# Editing an antibody Fv against a winged helix-turn-helix regulator

The target is a winged helix-turn-helix transcriptional regulator from an Anaerolineae bacterium, and the sequence used here may be just one domain of the protein.

Target sequence: MEDLSHSDAERQADIFSVLSNPKRILILRALAEGELSVGDVAQMVDISMQNASHHLRLMKDKGILIRHRKGQSIFYQIAAPEIVAGILEMDPDPAELKDE

The site is a largely helical surface with contributions from strands and loops. The binder that covers it is an antibody Fv of 220 residues, made of a heavy chain (HC) and a light chain (LC) variable domain.

Starting design: VH: EVQLQESGPSLVKPSQTLSLTCSVTGDSVGLGAWSWIRKFPGNKLEYMGYIRRAGIINYHPSLKSRISITRDTSKNQYYLQLNSVTTEDTATYYCARQNKGYWGQGTSVTVSS VL: DIVLTQSPATLSVTPGDSVSLSCRASQSVNKALHWYQQKSHESPRLLIKYASILNSGIPSRFSGSGSGTDFTLSINSVETEDFGMYFCQQFFDSVITFGGGTKLEIK

This is the structural model for those sequences.
């Protein structure tokens, strides 16, 4: 007997589809260390402002991020760490990441 | 395993510049966020700022005019420079890897004539 | 600045008691809140990440809950090594702040 609802499975599938992009994984890891503006994300992930804004809006629309305005700037941060906890904790041993 | 260790003077005169070094092993200071935090007498903690990948800096607004955080990835070190210190800057200074739970042991700095 | 108010300032208990420590934010920080323990002459130790995620190596008697403005750190059956200072830290915005701390001491 299944304990999962069909709507829960659809929500999980949506989240996985958002997270199946390497740029969005890098964005998520960057945001794990604090909120960032769109420009900071673009700089950290080495993508255009337009591309960064697109990814951030998509992740926000799926409930993974939230945004807020601080003065004339828009900042993003992680809204639901429990959904992405595995990714936030998958940071490999730093020594193992060098040149590999 | 990641280890951080603060080094620098334990006594600095008012109006001088406090300069501290954090030496890191087991992780690269070029990746992630690397912070300075201080603890005042009376157990009050203050987050001073960080440096993170791509050289992105974040400083506490009350310190912005006096603080500089820099790094040298070839030495795997990062640095705190605090200008124009007063006795109110007397504290234990910690370097830390933000959000990962790795802290140095702390270094006590007294600002006194 | 987002102000974090911790209460009580001091909590006196006997080993074996269960306790709850409060952290209240002046505005919502969502789940962007960490809990630290600091014993005398030691560096802070990260206990709880993102309000409720237990850090690796931390005993399961520690737990965290809350979102928004009201957060709780719970310790089931306090042990003698648990006495010390406890701080909450928010990182919701770029101005990162700590609470004033709660001292957990032996009765």

Numbering runs sequentially along each chain and follows no antibody scheme. At the start, the HC loops face target A30 to L36, the helical residues D40, Q43 and M44, and D91 in a later loop. The LC reaches target A32 and E35, strand residues including I66, K70 and Q77, and the helix from P81 to E89.

All the structures and changes in binding described here come from calculation, with nothing measured at the bench. Each step edits the best design so far, called the parent, and is compared with it.

## Step 1: HC Q98K

HC Q98, in CDR-H3, only grazes target E33, and the edit makes it a lysine. The variant is a poorer predicted binder than the parent and is dropped.

No reliable pose emerges, so there are no new contacts to inspect. A positive charge near a glutamate looks attractive on paper, but the neighboring HC R97 already pairs with target E33, and another cation may simply crowd the loop.

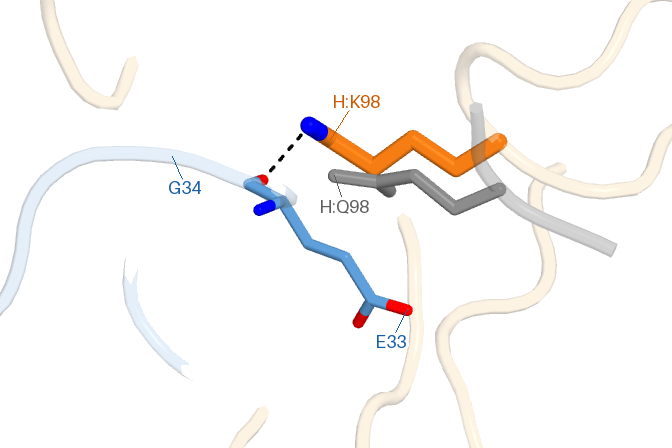
HC Q98K beside target E33 and G34, with the old side chain in gray, the new one in orange and target residues in blue. These views use one predicted model apiece and draw its polar contacts as dashes; the discussion ignores those that don't recur across predictions.

## Step 2: HC G26Y and HC R53I

HC G26, in CDR-H1, brushes target P94 and becomes tyrosine. HC R53, in CDR-H2, hydrogen bonds to the backbone of target M44 and becomes isoleucine. Predicted binding is weaker, and the parent stays.

The calculation does not settle on a binding mode. Isoleucine cannot make the arginine's side-chain hydrogen bond, and replacing glycine may restrict a loop's shape, but the loss cannot be assigned to either edit alone.

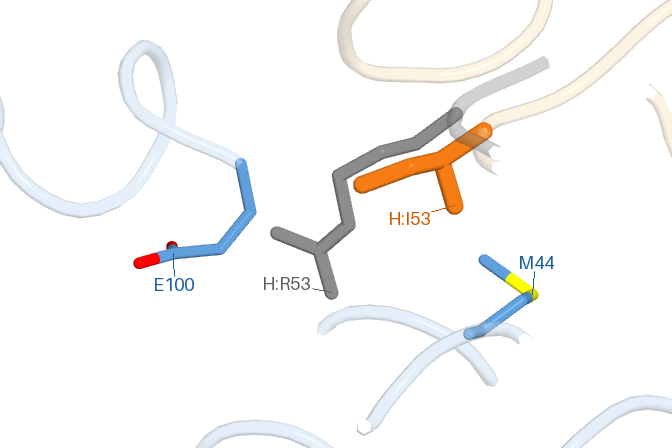
HC R53I, shown with target M44 and E100.

## Step 3: HC I56Y

In CDR-H2, HC I56 rests against target D40 and M44. With tyrosine in its place, the design scores below the parent and is set aside.

The placement of this variant is uncertain. One possibility is that a compact aliphatic side chain fits against this helix face more easily than a long aromatic one.

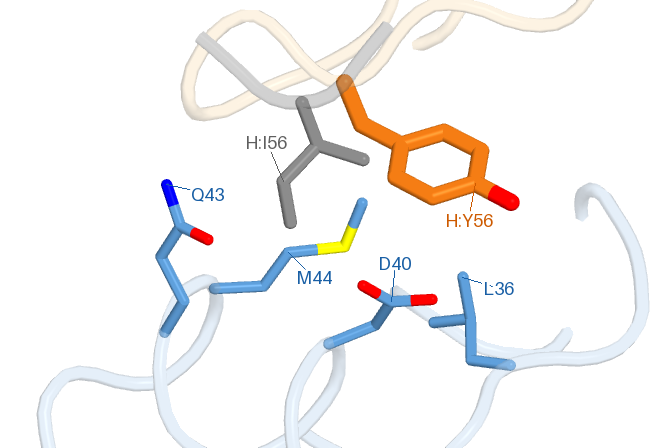
HC I56Y with target L36, D40, Q43 and M44.

## Step 4: HC A33Y

HC A33, in CDR-H1, lies against target E33 and hydrogen bonds to it through its own backbone. The edit to tyrosine is disfavored by the calculation, so the starting design remains the parent.

Again there is no trustworthy pose. A backbone hydrogen bond requires a close approach, which probably leaves little room for a ring where the methyl group sits.

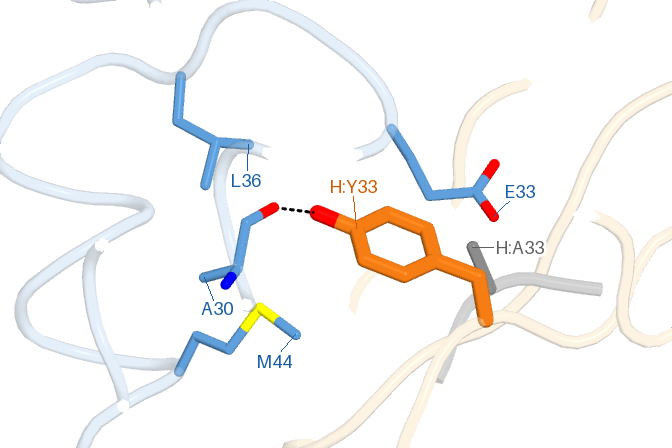
HC A33Y among target A30, E33, L36 and M44.

## Step 5: HC N99I

HC N99, in CDR-H3, hydrogen bonds to the backbone of target A32, and the edit replaces it with isoleucine. Predicted binding is far stronger, and this design becomes the parent.

HC I99 gives up that hydrogen bond and lies against target E33. Meanwhile LC Y50 gains a hydrogen bond to the backbone of target L31 and a packing contact with target A32, while HC R52 stops packing against target E33. The likely explanation is that isoleucine suits the methylene stem of the glutamate and lets this stretch of target settle against the LC. An interface hydrogen bond can be worth little once the cost of shedding water is paid.

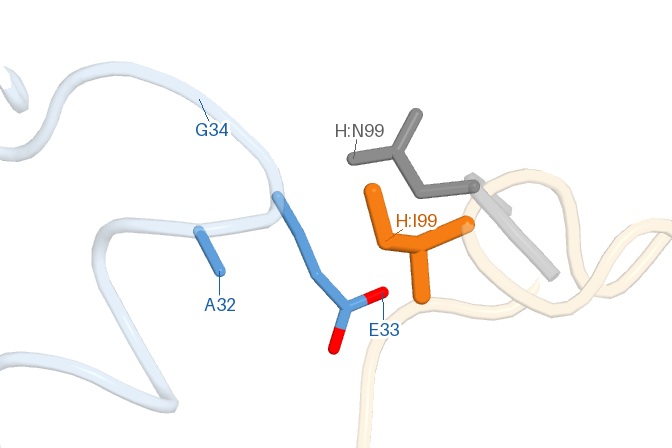
HC N99I next to target A32, E33 and G34.

## Step 6: HC R53H

HC R53, with its hydrogen bond to the backbone of target M44, now becomes histidine. The result scores above the parent, and the edit is carried forward along with HC N99I.

The histidine sits against target M44 and L97. HC R52 recovers its packing with target E33, and HC A54 gains contact with target M44. A compact ring plausibly seats CDR-H2 more snugly around the methionine than a long, flexible arginine does.

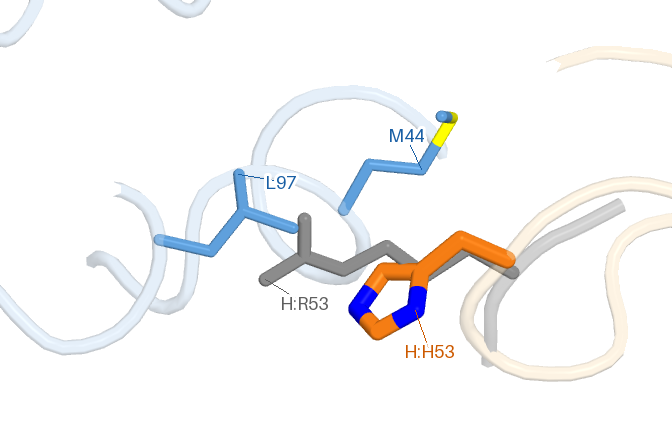
HC R53H with target M44 and L97.

## Step 7: HC R52L

HC R52, in CDR-H2, hydrogen bonds to the backbone of target A30 and runs alongside target E33, L36 and M44. Changing it to leucine gives a far poorer predicted binder, and the arginine is kept.

Leucine touches only target M44, and the backbone hydrogen bond from HC A33 to target E33 disappears. New contacts from HC A54 and HC I56 to target Q43 do not compensate. Arginine seems to serve both as a long packing surface and as a hydrogen bond donor, whereas leucine has neither the reach nor the polar tip.

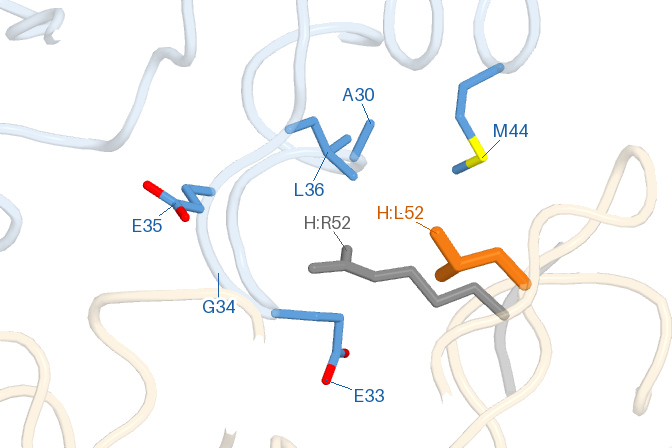
HC R52L facing target A30, E33, G34, E35, L36 and M44.

## Step 8: HC A33R

This edit puts arginine at HC A33, where alanine touches target E33 and bonds to it through the backbone. The calculation strongly disfavors it, and the parent is unchanged.

The complex cannot be modelled with confidence. Since tyrosine and arginine both lose here, size is the simplest inference: even a charge complementary to target E33 is unlikely to help if the side chain has nowhere to go.

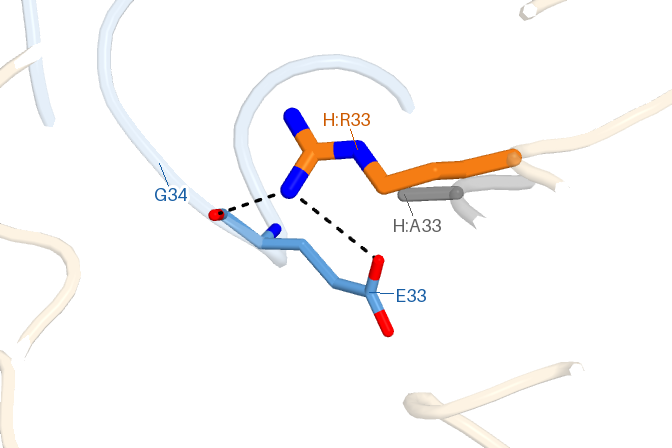
HC A33R beside target E33 and G34.

## Step 9: HC H53R and LC N55Q

HC H53, which contacts target M44 and L97, returns to arginine. LC N55, in CDR-L2, has no consistent contact with the target and becomes glutamine. Together the edits score below the parent, and neither is kept.

HC R53 regains its hydrogen bond to the backbone of target M44, while LC Q55 still finds no regular partner. The packing of HC R52 against target E33 and of HC A54 against target M44 is lost. This mirrors step 6, which makes the reversion the likelier cause, although the LC edit is not tested alone.

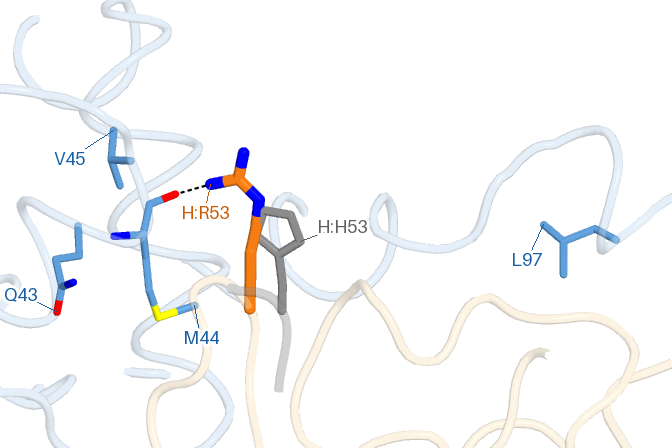
HC H53R with target Q43, M44, V45 and L97.

## Step 10: HC D27L

HC D27, in CDR-H1, holds its negative charge close to that of target D91, and the edit substitutes leucine. Predicted binding is about the same, so the parent keeps its aspartate.

The leucine removes the like-charge pairing and touches target P94. These contacts do not explain the flat result, though water may screen the repulsion well enough that there is little to gain.

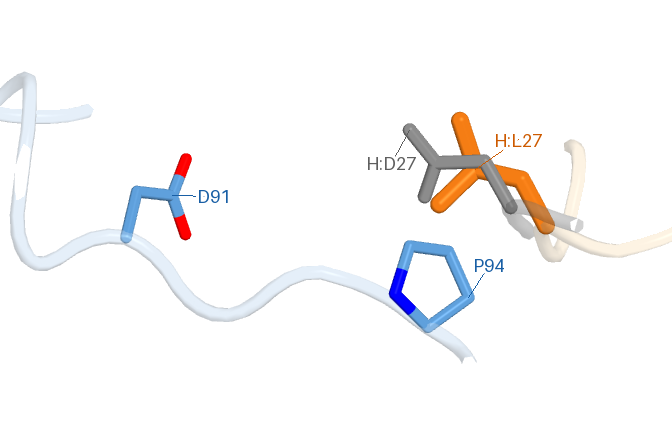
HC D27L near target D91 and P94.

## Step 11: HC R97F

In the parent, HC R97 of CDR-H3 forms salt bridges with target E33 and D91. With phenylalanine there, the design scores far below the parent and is discarded.

The ring lies against target E33, but the salt bridges are gone, as is the contact between HC A54 and target M44. The arginine probably ties together acidic residues from distant parts of the target sequence, and a nonpolar ring fills space without balancing their charge.

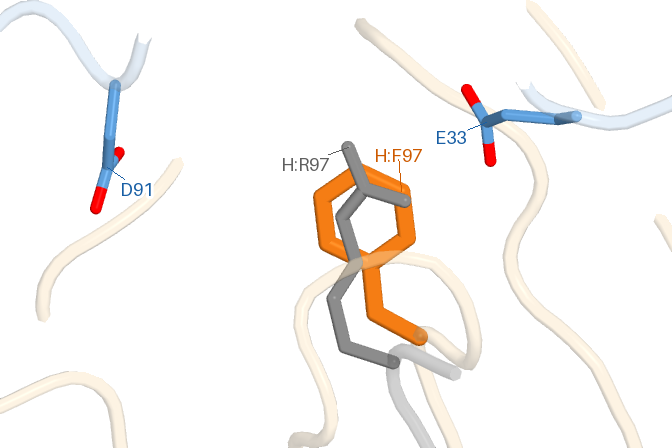
HC R97F with target E33 and D91.

## Step 12: LC K31R

LC K31, in CDR-L1, lies along target P81 and E82 and forms a salt bridge with the latter. The arginine variant scores about level with the parent and is not carried forward.

Arginine keeps the salt bridge and the contact with target P81, though it no longer packs against target E82. Either long cation appears able to do this job.

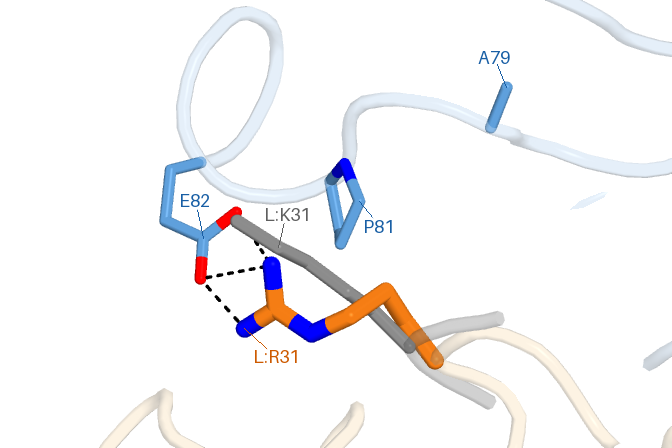
LC K31R alongside target A79, P81 and E82.

## Step 13: LC Y50H

LC Y50, in CDR-L2, hydrogen bonds to the backbone of target A32 and nestles among target A32, I78, P81 and L88. The edit to histidine makes a poorer predicted binder, so tyrosine stays.

Histidine preserves the hydrogen bond and the contacts with target A32 and P81, but no longer reaches target I78 or L88. This hydrophobic patch likely prefers the larger, less polar ring.

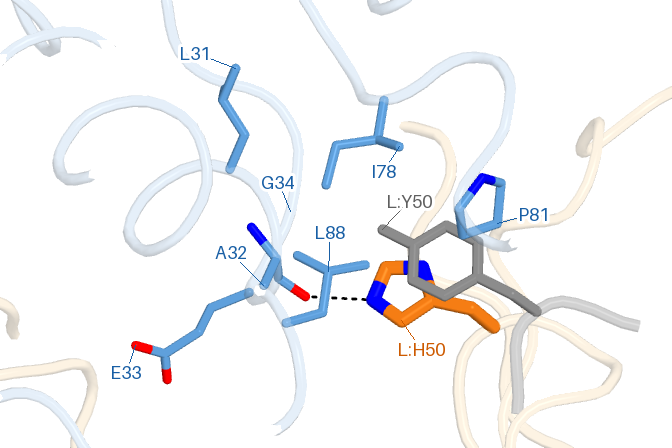
LC Y50H among target residues including L31, A32, I78, P81 and L88.

## Step 14: LC K49R

LC K49 is a framework residue that forms a salt bridge with target E89, and it becomes arginine. Predicted binding is weaker, and the parent stands.

The salt bridge survives, but LC F92 loses contact with target H68. The bulkier guanidinium group may shift the LC a little, although the contacts give no clear cause. The same exchange is neutral at LC K31, so even a conservative edit has to be judged in its setting.

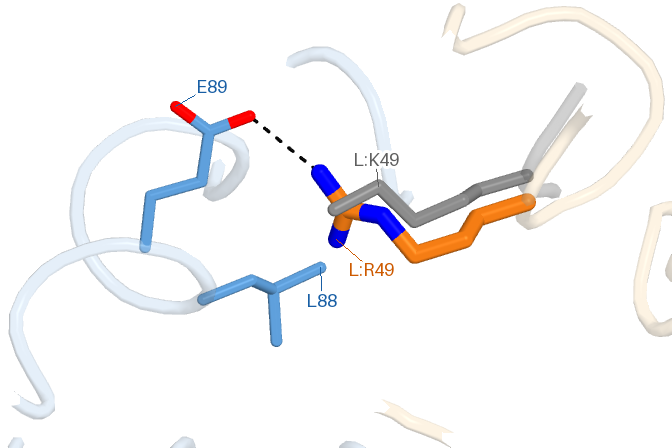
LC K49R next to target L88 and E89.

## Step 15: HC L31Y and LC I96W

HC L31, in CDR-H1, leans on target P94 and becomes tyrosine. LC I96, in CDR-L3, makes no persistent target contact and becomes tryptophan. The pair is favored by the calculation, and both edits are kept.

HC Y31 now rests on target P92, and LC W96 just reaches target E33 and G34. Aromatic rings often pack well against proline, and the tryptophan may fill space near the junction of the two chains, but neither edit can be credited separately. LC F92 loses target H68 here too, which suggests that this contact is dispensable.

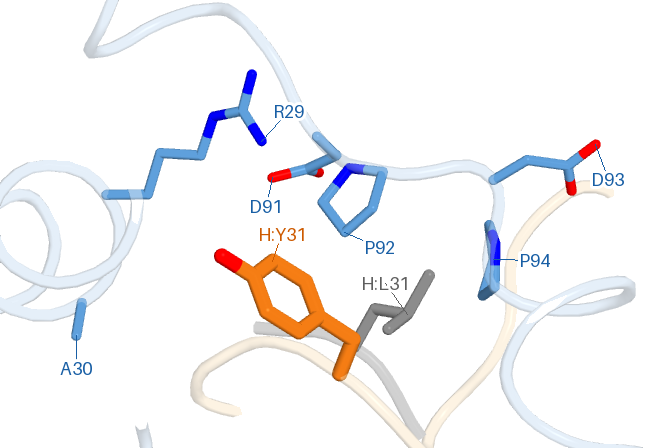
HC L31Y with target R29, A30, D91, P92, D93 and P94.

## The resulting design

The design from step 15 is the best overall. It carries HC L31Y, HC R53H, HC N99I and LC I96W, and is a far better predicted binder than the start, with a confidently modelled interface.

Final design: VH: EVQLQESGPSLVKPSQTLSLTCSVTGDSVGYGAWSWIRKFPGNKLEYMGYIRHAGIINYHPSLKSRISITRDTSKNQYYLQLNSVTTEDTATYYCARQIKGYWGQGTSVTVSS VL: DIVLTQSPATLSVTPGDSVSLSCRASQSVNKALHWYQQKSHESPRLLIKYASILNSGIPSRFSGSGSGTDFTLSINSVETEDFGMYFCQQFFDSVWTFGGGTKLEIK

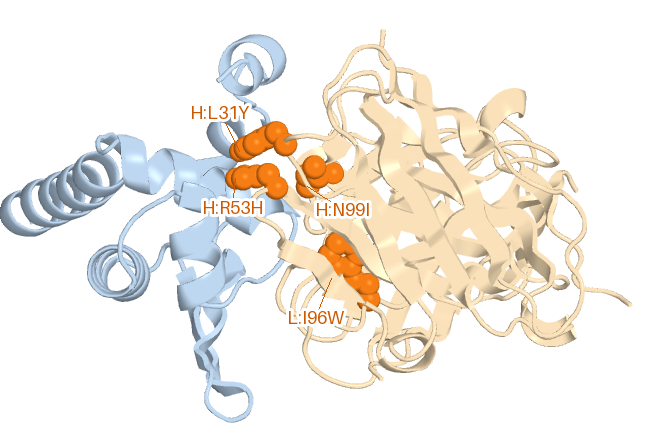
The whole final complex, with the target in pale blue, the binder in pale orange and side chains that differ from the start as orange spheres.

## What this target wants from a binder

The predictions favor an interface built around target E33. HC R97 pairs with it and with target D91, while HC R52 lies along it and hydrogen bonds to the nearby target backbone. Both positions appear to need arginine's combination of length and a charged tip, though each is tested against only one replacement. HC A33 is best left small, and HC position 99 does much better with isoleucine than with asparagine.

Around that center, the calculation favors rings on nonpolar surfaces: histidine at HC position 53 against target M44, and tyrosine at LC position 50 against target I78, P81 and L88. HC Y31 and LC W96 are supported only as a pair. Target E82 accepts lysine or arginine at LC position 31, whereas lysine is preferred at LC position 49, opposite target E89.

The predictions argue against bulky side chains at HC position 33, nonpolar replacements for HC R52 or HC R97, lysine at HC position 98, tyrosine at HC position 56 and a smaller ring at LC position 50. Although the site is acidic, no step that adds positive charge improves predicted binding. The computed gains come from keeping the central salt bridges and fitting uncharged side chains around them.